# Side-chain swaps in a nanobody against an Xcc1710-like protein

A helical arginine stood out in the site on the target, an Xcc1710-like domain-containing protein from Gammaproteobacteria. The starting nanobody met it with both a salt bridge and hydrogen bonds from the CDR3 backbone. Every structure and binding outcome described here was computed, not measured.

Target sequence, possibly a single domain of the protein: MKFSADLIDSPYLITAYEAGRIRLGEETLEHNLLLMPERLREPWPVQAIGELTPEMLEQFIAHRPDVVLFGTGAQQQFPPPALFAPLMKAGIGHEVMSTAAACRTYNILMGEGRPVLAALIL

Starting nanobody: QVQLQESGGGLVQAGGSLRLSCAASGGTFSIPAMGWFRQAPGKEREFVAASTWSSGRTYYADSVRGRFTISRDNAKNTVYLEMNSLKPEDTAVYYCAALLDVSSDPDTLRLKPFWGQGTQVTVSS

Predicted complex (target, then binder):
Amino acid sequence: MKFSADLIDSPYLITAYEAGRIRLGEETLEHNLLLMPERLREPWPVQAIGELTPEMLEQFIAHRPDVVLFGTGAQQQFPPPALFAPLMKAGIGHEVMSTAAACRTYNILMGEGRPVLAALIL
Amino acid sequence: QVQLQESGGGLVQAGGSLRLSCAASGGTFSIPAMGWFRQAPGKEREFVAASTWSSGRTYYADSVRGRFTISRDNAKNTVYLEMNSLKPEDTAVYYCAALLDVSSDPDTLRLKPFWGQGTQVTVSS
Repeated sequence: MKFSADLIDSPYLITAYEAGRIRLGEETLEHNLLLMPERLREPWPVQAIGELTPEMLEQFIAHRPDVVLFGTGAQQQFPPPALFAPLMKAGIGHEVMSTAAACRTYNILMGEGRPVLAALIL
Repeated sequence: QVQLQESGGGLVQAGGSLRLSCAASGGTFSIPAMGWFRQAPGKEREFVAASTWSSGRTYYADSVRGRFTISRDNAKNTVYLEMNSLKPEDTAVYYCAALLDVSSDPDTLRLKPFWGQGTQVTVSS
């Protein structure tokens, strides 16, 4: 990522967030989102954190993140720990937090050059 | 109102060194990134260097890599640019830039760019 020319225009930088709406660079999206710096930027067809299965999380392994951030919406929610077993077996960290906190954490980790995957419920 | 104040520009001979400073003030904010851009007469503004967040990954334009060093003092909201081995083609107005999170609400995020007024650097042969 060229940080200079893309300081505010990168399609992978979260420049705004509020419930139901996220801005990446200058583009506003209103759907749930999978996001990884320079690697992944696609709709996430999950409506609530309770819909997650280990099989869905196995798909994240192919993207080779060092950590997955789960943004659970306006309020932090706590899925059962067994859900994360595929990530743990693959040596991939995970964190669960509100989506606003996940956006901030994602930007920090992206700025550090880390391969972070954000799975965001808006 | 947020303000960015540059200092340290001037005239220097080729091969010489200068240190630029830029301090952010005038509000409540966090600073995800600060950096430097430059504009020579008749050219578009171009990126020089940036430092992100307090852990401080740095980025440089290829034309300055190895000669310029960016550093950051988060306690003072200040970024520095050490310019060494200066060349006549480094002559430009240097602008400080910052990307600030201006949201006061922990449930939202809003990043906004801010620019300084610029400081002249002139490198004579």

Numbering is sequential along each chain, without an antibody scheme. Besides engaging that arginine, Arg104, CDR3 paired its backbone with a target strand at Thr15 and Tyr17. CDR2 lay near target Ile108 to Gly113, and the framework touched the target's N-terminal segment. Each variant was made from, and compared with, the best design so far, called the baseline.

## 1. Leu111 to Phe

Swapping CDR3 Leu111 to Phe gave a variant that ranked worse. Leucine had rested against target Leu13 and Thr15, with a backbone hydrogen bond to Thr15. Phenylalanine kept the Thr15 interactions but lost Leu13, suggesting that a flat ring fitted this spot less well than a branched aliphatic chain.

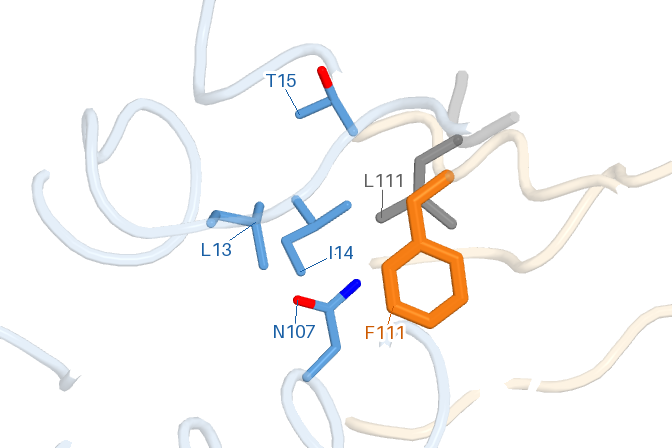
Leu111 to Phe, with the old side chain in gray, the new one in orange, and target Leu13, Ile14, Thr15 and Asn107 in blue. The close-ups each come from a single predicted structure, whose polar contacts are dashed; the text follows the consensus of the predictions, so the two can differ.

## 2. Tyr59 to Ile

With Tyr59 to Ile in CDR2, the design ranked about the same, and the baseline stood. Tyrosine had leaned on target Phe3, whereas isoleucine only grazed Leu7 and Ile8. Either the aromatic contact mattered little or a new one, between binder Trp53 and target Leu13, made up for it.

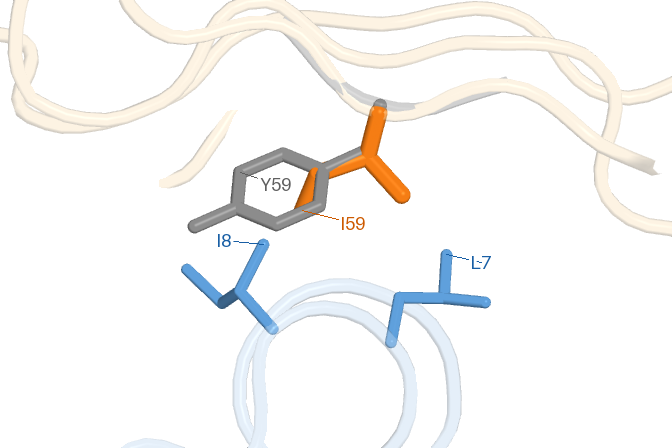
Tyr59 to Ile near target Leu7 and Ile8, with the old binder overlaid on the new pose.

## 3. Leu109 to Gln

The CDR3 swap Leu109 to Gln ranked worse. Leucine's packing against target Ile14 and Arg104 gave way to a hydrogen bond with the Ile14 backbone, while main-chain pairing with Tyr17 survived. An amide must shed water to enter an interface, and the new bond probably did not repay that cost and the lost nonpolar contact.

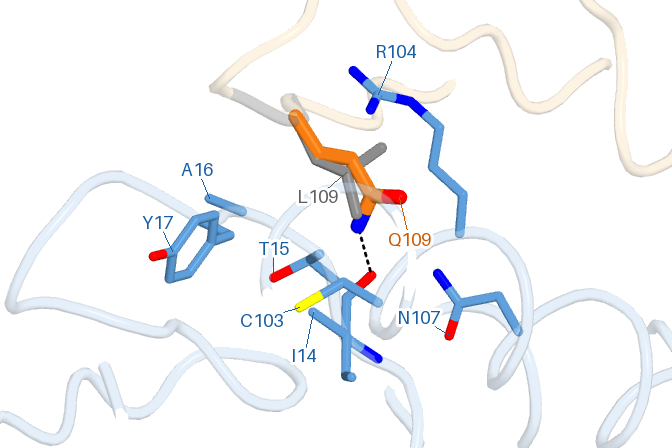
Leu109 to Gln among target residues including Ile14, Tyr17 and Arg104.

## 4. Tyr59 to Lys

Tyr59 to Lys in CDR2 left the ranking essentially unchanged and was not kept. Lysine traded the contact with target Phe3 for a salt bridge to Asp9. Elsewhere, binder Phe47 and Trp115 gained contacts on the target's N-terminal segment, while Thr52 and Ser55 lost their packing against target Gly111 and Glu112. These changes may have cancelled out.

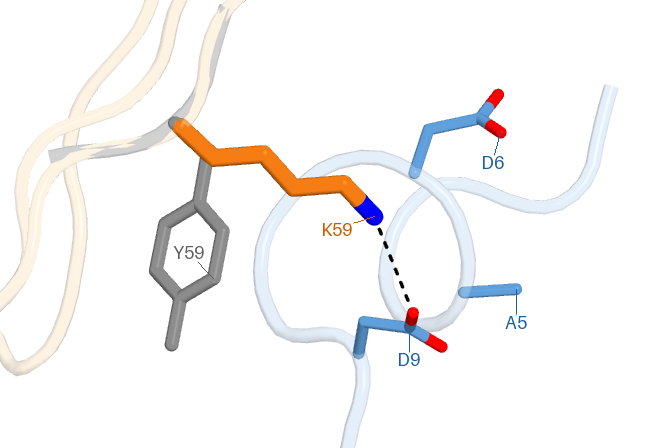
Tyr59 to Lys beside target Ala5, Asp6 and Asp9, with the old binder overlaid on the new pose.

## 5. Pro113 to Ile

A variant carrying Pro113 to Ile, late in CDR3, ranked level with the baseline and was set aside. Proline had no consistent partner on the target, and isoleucine only brushed Ile8. The added hydrophobic surface apparently met too little of the target to matter.

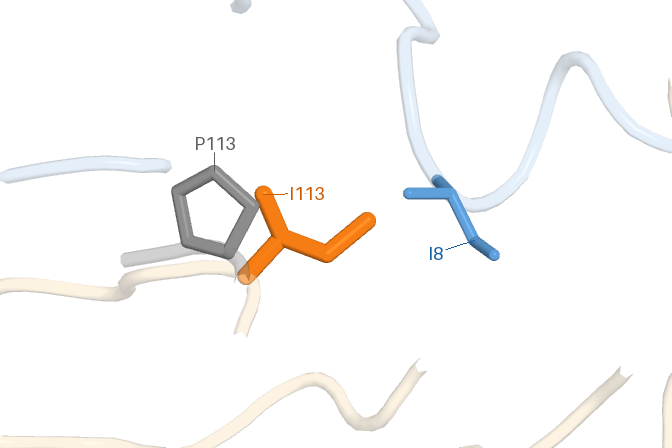
Pro113 to Ile beside target Ile8.

## 6. Asp101 to Trp

The design ranked worse after the CDR3 swap Asp101 to Trp. Aspartate had formed the salt bridge with target Arg104; tryptophan instead lay against Leu13, Ile14, Thr15 and Asn107. The pose shifted, and binder Thr108 lost its backbone hydrogen bond to Arg104. The new contacts, which included a salt bridge from binder Arg57 to target Asp9, seemingly could not replace the polar network around Arg104.

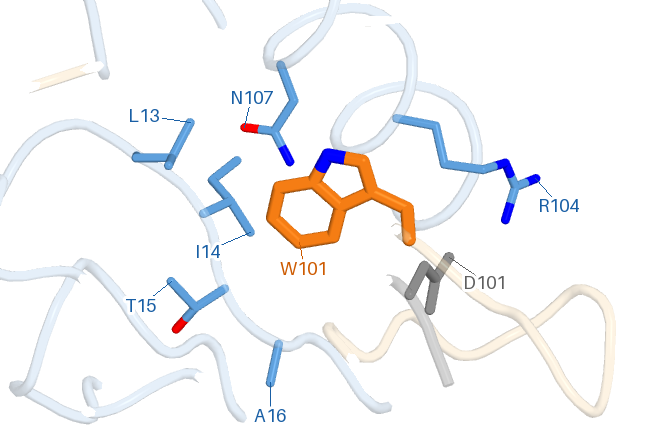
Asp101 to Trp with target residues including Leu13, Thr15, Arg104 and Asn107.

## 7. Tyr59 to His

Changing CDR2 Tyr59 to His made no real difference to the rank, so tyrosine stayed. Histidine held no lasting contact with the target, but binder Leu99 and Pro113 picked up target Phe3, tyrosine's former partner. That ring appeared able to find cover on other parts of the nanobody.

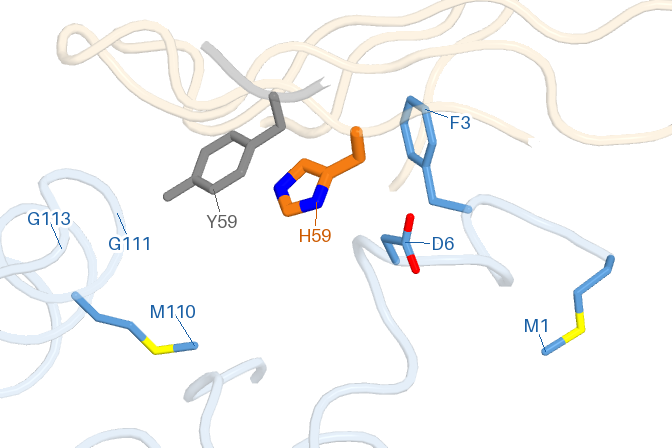
Tyr59 to His with target residues including Met1, Phe3 and Gly111.

## 8. Leu111 to Arg

Leu111 to Arg in CDR3 ranked far worse. Leucine had sat against target Leu13 and Thr15, but this variant could not be placed reliably on the target, so its contacts could not be read. A long, charged side chain plausibly disrupted a spot suited to compact nonpolar packing.

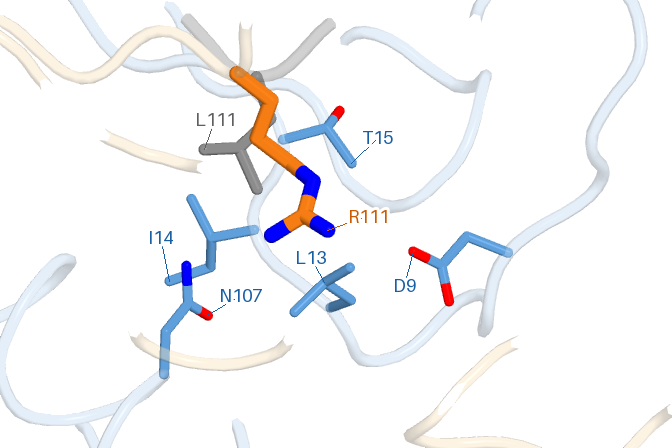
Leu111 to Arg with target residues including Asp9, Leu13 and Thr15.

## 9. Asp105 to Asn

The ranking held steady with Asp105 to Asn in CDR3, and the swap was not adopted. Both side chains made only glancing contact with target Arg104. The negative charge at this position therefore seemed dispensable, despite lying near the arginine.

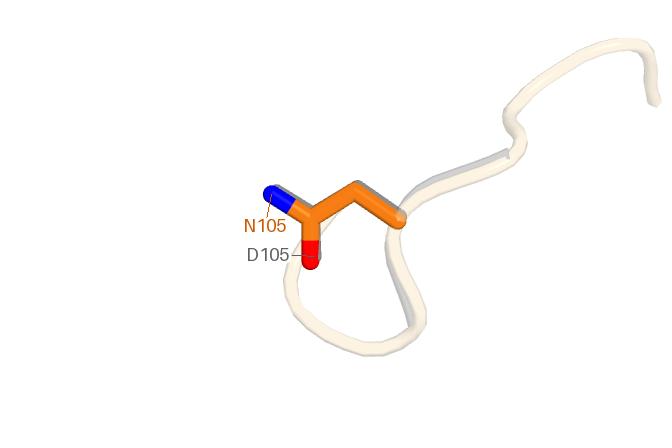
Asp105 to Asn, with no target residue close enough to be drawn.

## 10. Pro113 to Val

Pro113 to Val in CDR3 ranked on a par with the baseline, which was retained. Valine reached target Phe3, where proline had made no stable contact. Binder Tyr59 already touched that ring in the baseline, so another hydrophobic partner may have had little to add.

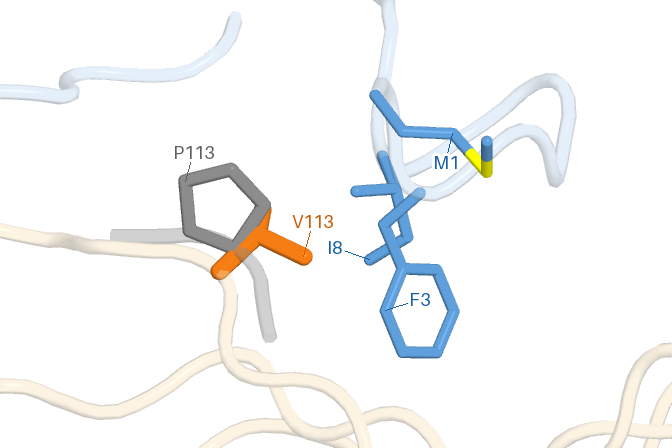
Pro113 to Val near target Met1, Phe3 and Ile8.

## 11. Tyr59 to Phe

The CDR2 swap Tyr59 to Phe ranked much the same and was not carried forward. Without its hydroxyl, the ring left target Phe3 and only skimmed Leu7. Together with the isoleucine, lysine and histidine variants, this suggested that position 59 contributed little to predicted binding.

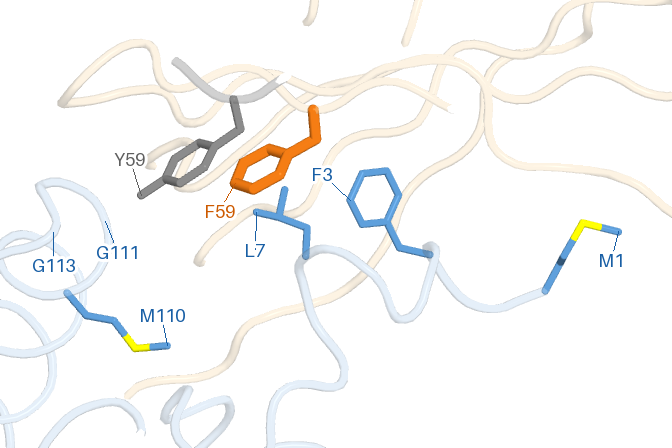
Tyr59 to Phe with target residues including Phe3, Leu7 and Met110.

## 12. Arg57 to Asn

Arg57 to Asn in CDR2 ranked better and became the baseline. Arginine had lain against target Glu112 and Gly113 without forming a salt bridge. Asparagine hydrogen-bonded to the backbone of target Gly111, and a short amide may have suited this helix end better than a long, flexible cation. New contacts from binder Trp53 to target Ile8 and from binder Trp115 to target Ala5 could also have helped.

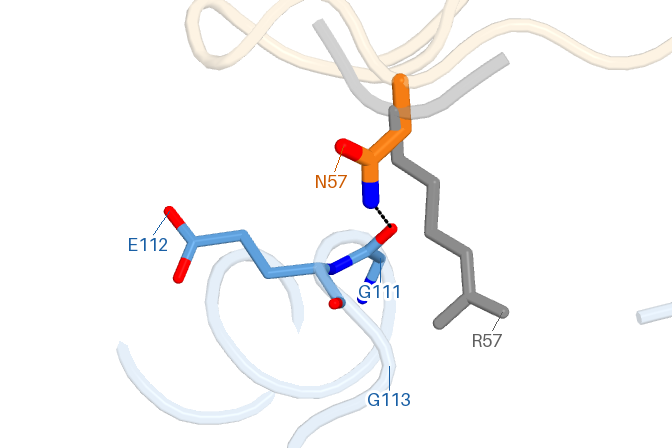
Arg57 to Asn beside target Gly111, Glu112 and Gly113.

## 13. Asp101 to Trp

On the baseline carrying Asn57, the CDR3 swap Asp101 to Trp ranked far worse. The salt bridge to target Arg104 again disappeared, and tryptophan settled against Leu13 and Asn107. As the pose moved, framework Phe37 lost target Ser4 and Leu7, and framework Phe47 lost target Phe3. Results in both backgrounds suggested that the aspartate helped orient the nanobody, although lost charge and added bulk could not be separated.

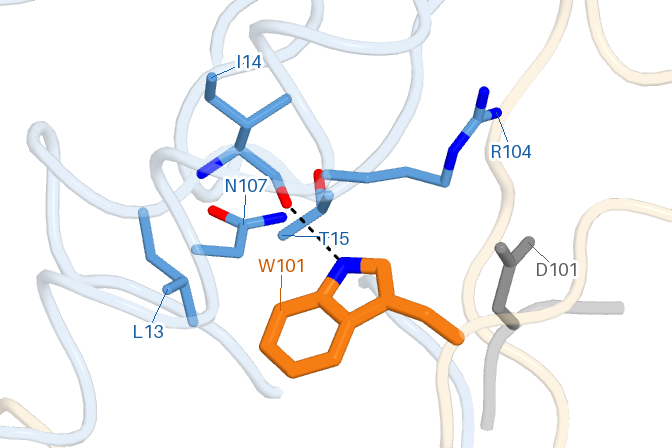
Asp101 to Trp with target Leu13, Ile14, Thr15, Arg104 and Asn107.

## 14. Ala33 to Leu

The variant with Ala33 to Leu in CDR1 ranked worse. Alanine had scarcely reached target Leu7 and Ile8, whereas leucine pressed against Phe3 and Leu7. Binder Thr52 regained a contact with target Gly111, but binder Trp53 lost target Ile8. The contacts did not clearly explain the result; the larger side chain may have crowded the target's N-terminal segment.

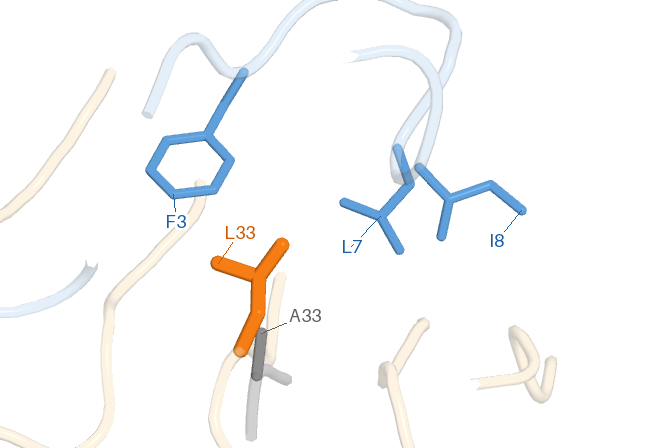
Ala33 to Leu near target Phe3, Leu7 and Ile8.

## 15. Pro32 to Leu

With Pro32 to Leu in CDR1, the design ranked better, and the swap joined Asn57 in the baseline. Proline had lacked a regular partner, while leucine lay against Asn107 and Ile108 on a target helix. The pose shifted: binder Leu99 gained target Phe3, binder Trp53 left target Ile8 and Asn107, and binder Phe37 left target Leu7. Covering the helix with a nonpolar side chain probably outweighed those losses, and removing proline may also have freed the loop.

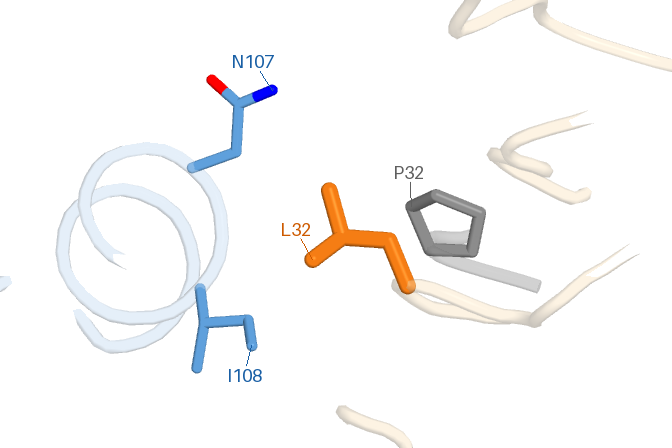
Pro32 to Leu beside target Asn107 and Ile108.

## 16. Arg110 to Glu

The CDR3 charge reversal Arg110 to Glu ranked better and was added to the baseline. Both residues only lightly touched target Thr15 and Ala16, so direct contacts did not account for the gain. A longer-range electrostatic effect, or a change in the loop's preferred shape, remained possible.

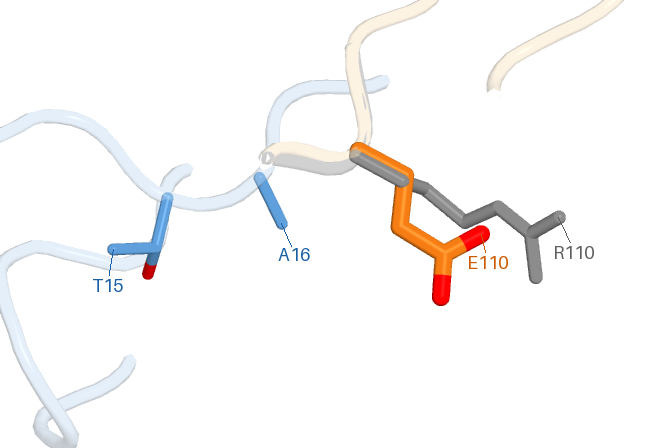
Arg110 to Glu near target Thr15 and Ala16.

## 17. Leu109 to Phe

Swapping CDR3 Leu109 to Phe produced a variant that ranked worse, so leucine stayed. In this baseline, leucine touched target Ile14 and paired with the Tyr17 backbone. Phenylalanine kept both interactions and also reached Thr15, Ala16, Cys103, Arg104 and Asn107. Wider contact did not mean a better fit, perhaps because the rigid ring was too bulky for the space between strand and helix.

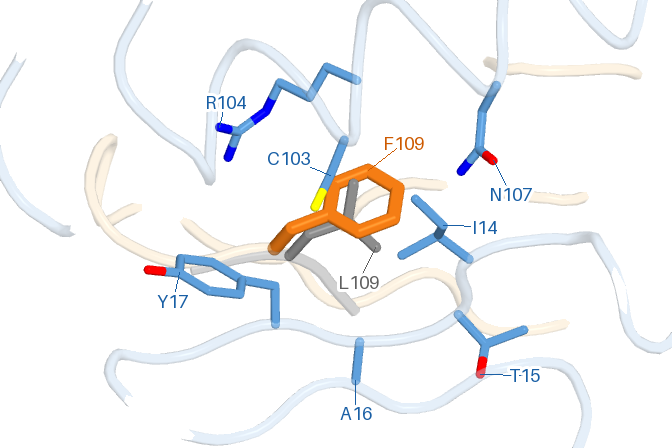
Leu109 to Phe among target residues including Ile14, Tyr17, Cys103 and Arg104.

## The final design and what the target favored

The best design overall combined Arg57 to Asn, Pro32 to Leu and Arg110 to Glu. It ranked far better than the starting nanobody, and its interface was predicted with confidence.

Final sequence: QVQLQESGGGLVQAGGSLRLSCAASGGTFSILAMGWFRQAPGKEREFVAASTWSSGNTYYADSVRGRFTISRDNAKNTVYLEMNSLKPEDTAVYYCAALLDVSSDPDTLELKPFWGQGTQVTVSS

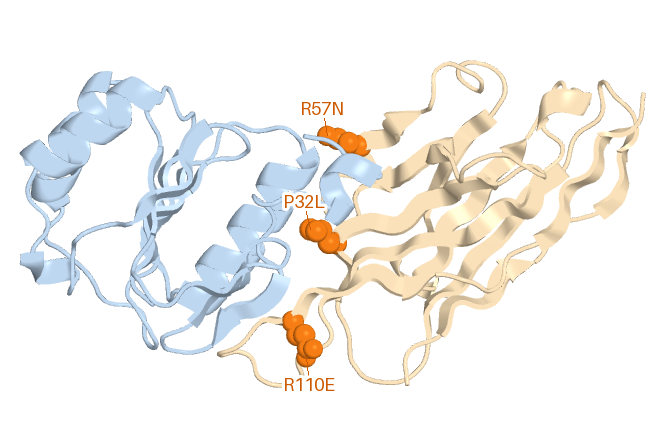
The final complex, with the target in pale blue, the binder in pale orange, and the swapped side chains Leu32, Asn57 and Glu110 as orange spheres.

The predictions favored a binder anchored by CDR3. Binder Asp101 and the backbones of Pro106 and Thr108 engaged target Arg104, while binder Leu109 and Leu111 paired with the target strand and covered Ile14 and Leu13. Binder Ala33, Phe37, Phe47, Ala50, Leu99 and Trp115 offered a nonpolar surface to the target's N-terminal segment.

Around that core, the predictions preferred a hydrophobic leucine at binder position 32, a small residue at 33, glutamate over arginine at 110, and a short amide at 57, although its hydrogen bond was not among the final contacts. Positions 59, 105 and 113 tolerated the swaps tried without benefiting. The changes to avoid, by these predictions, were tryptophan in place of the aspartate at 101, extra bulk at 33, a polar or aromatic side chain at 109, and an aromatic or, especially, a positively charged one at 111.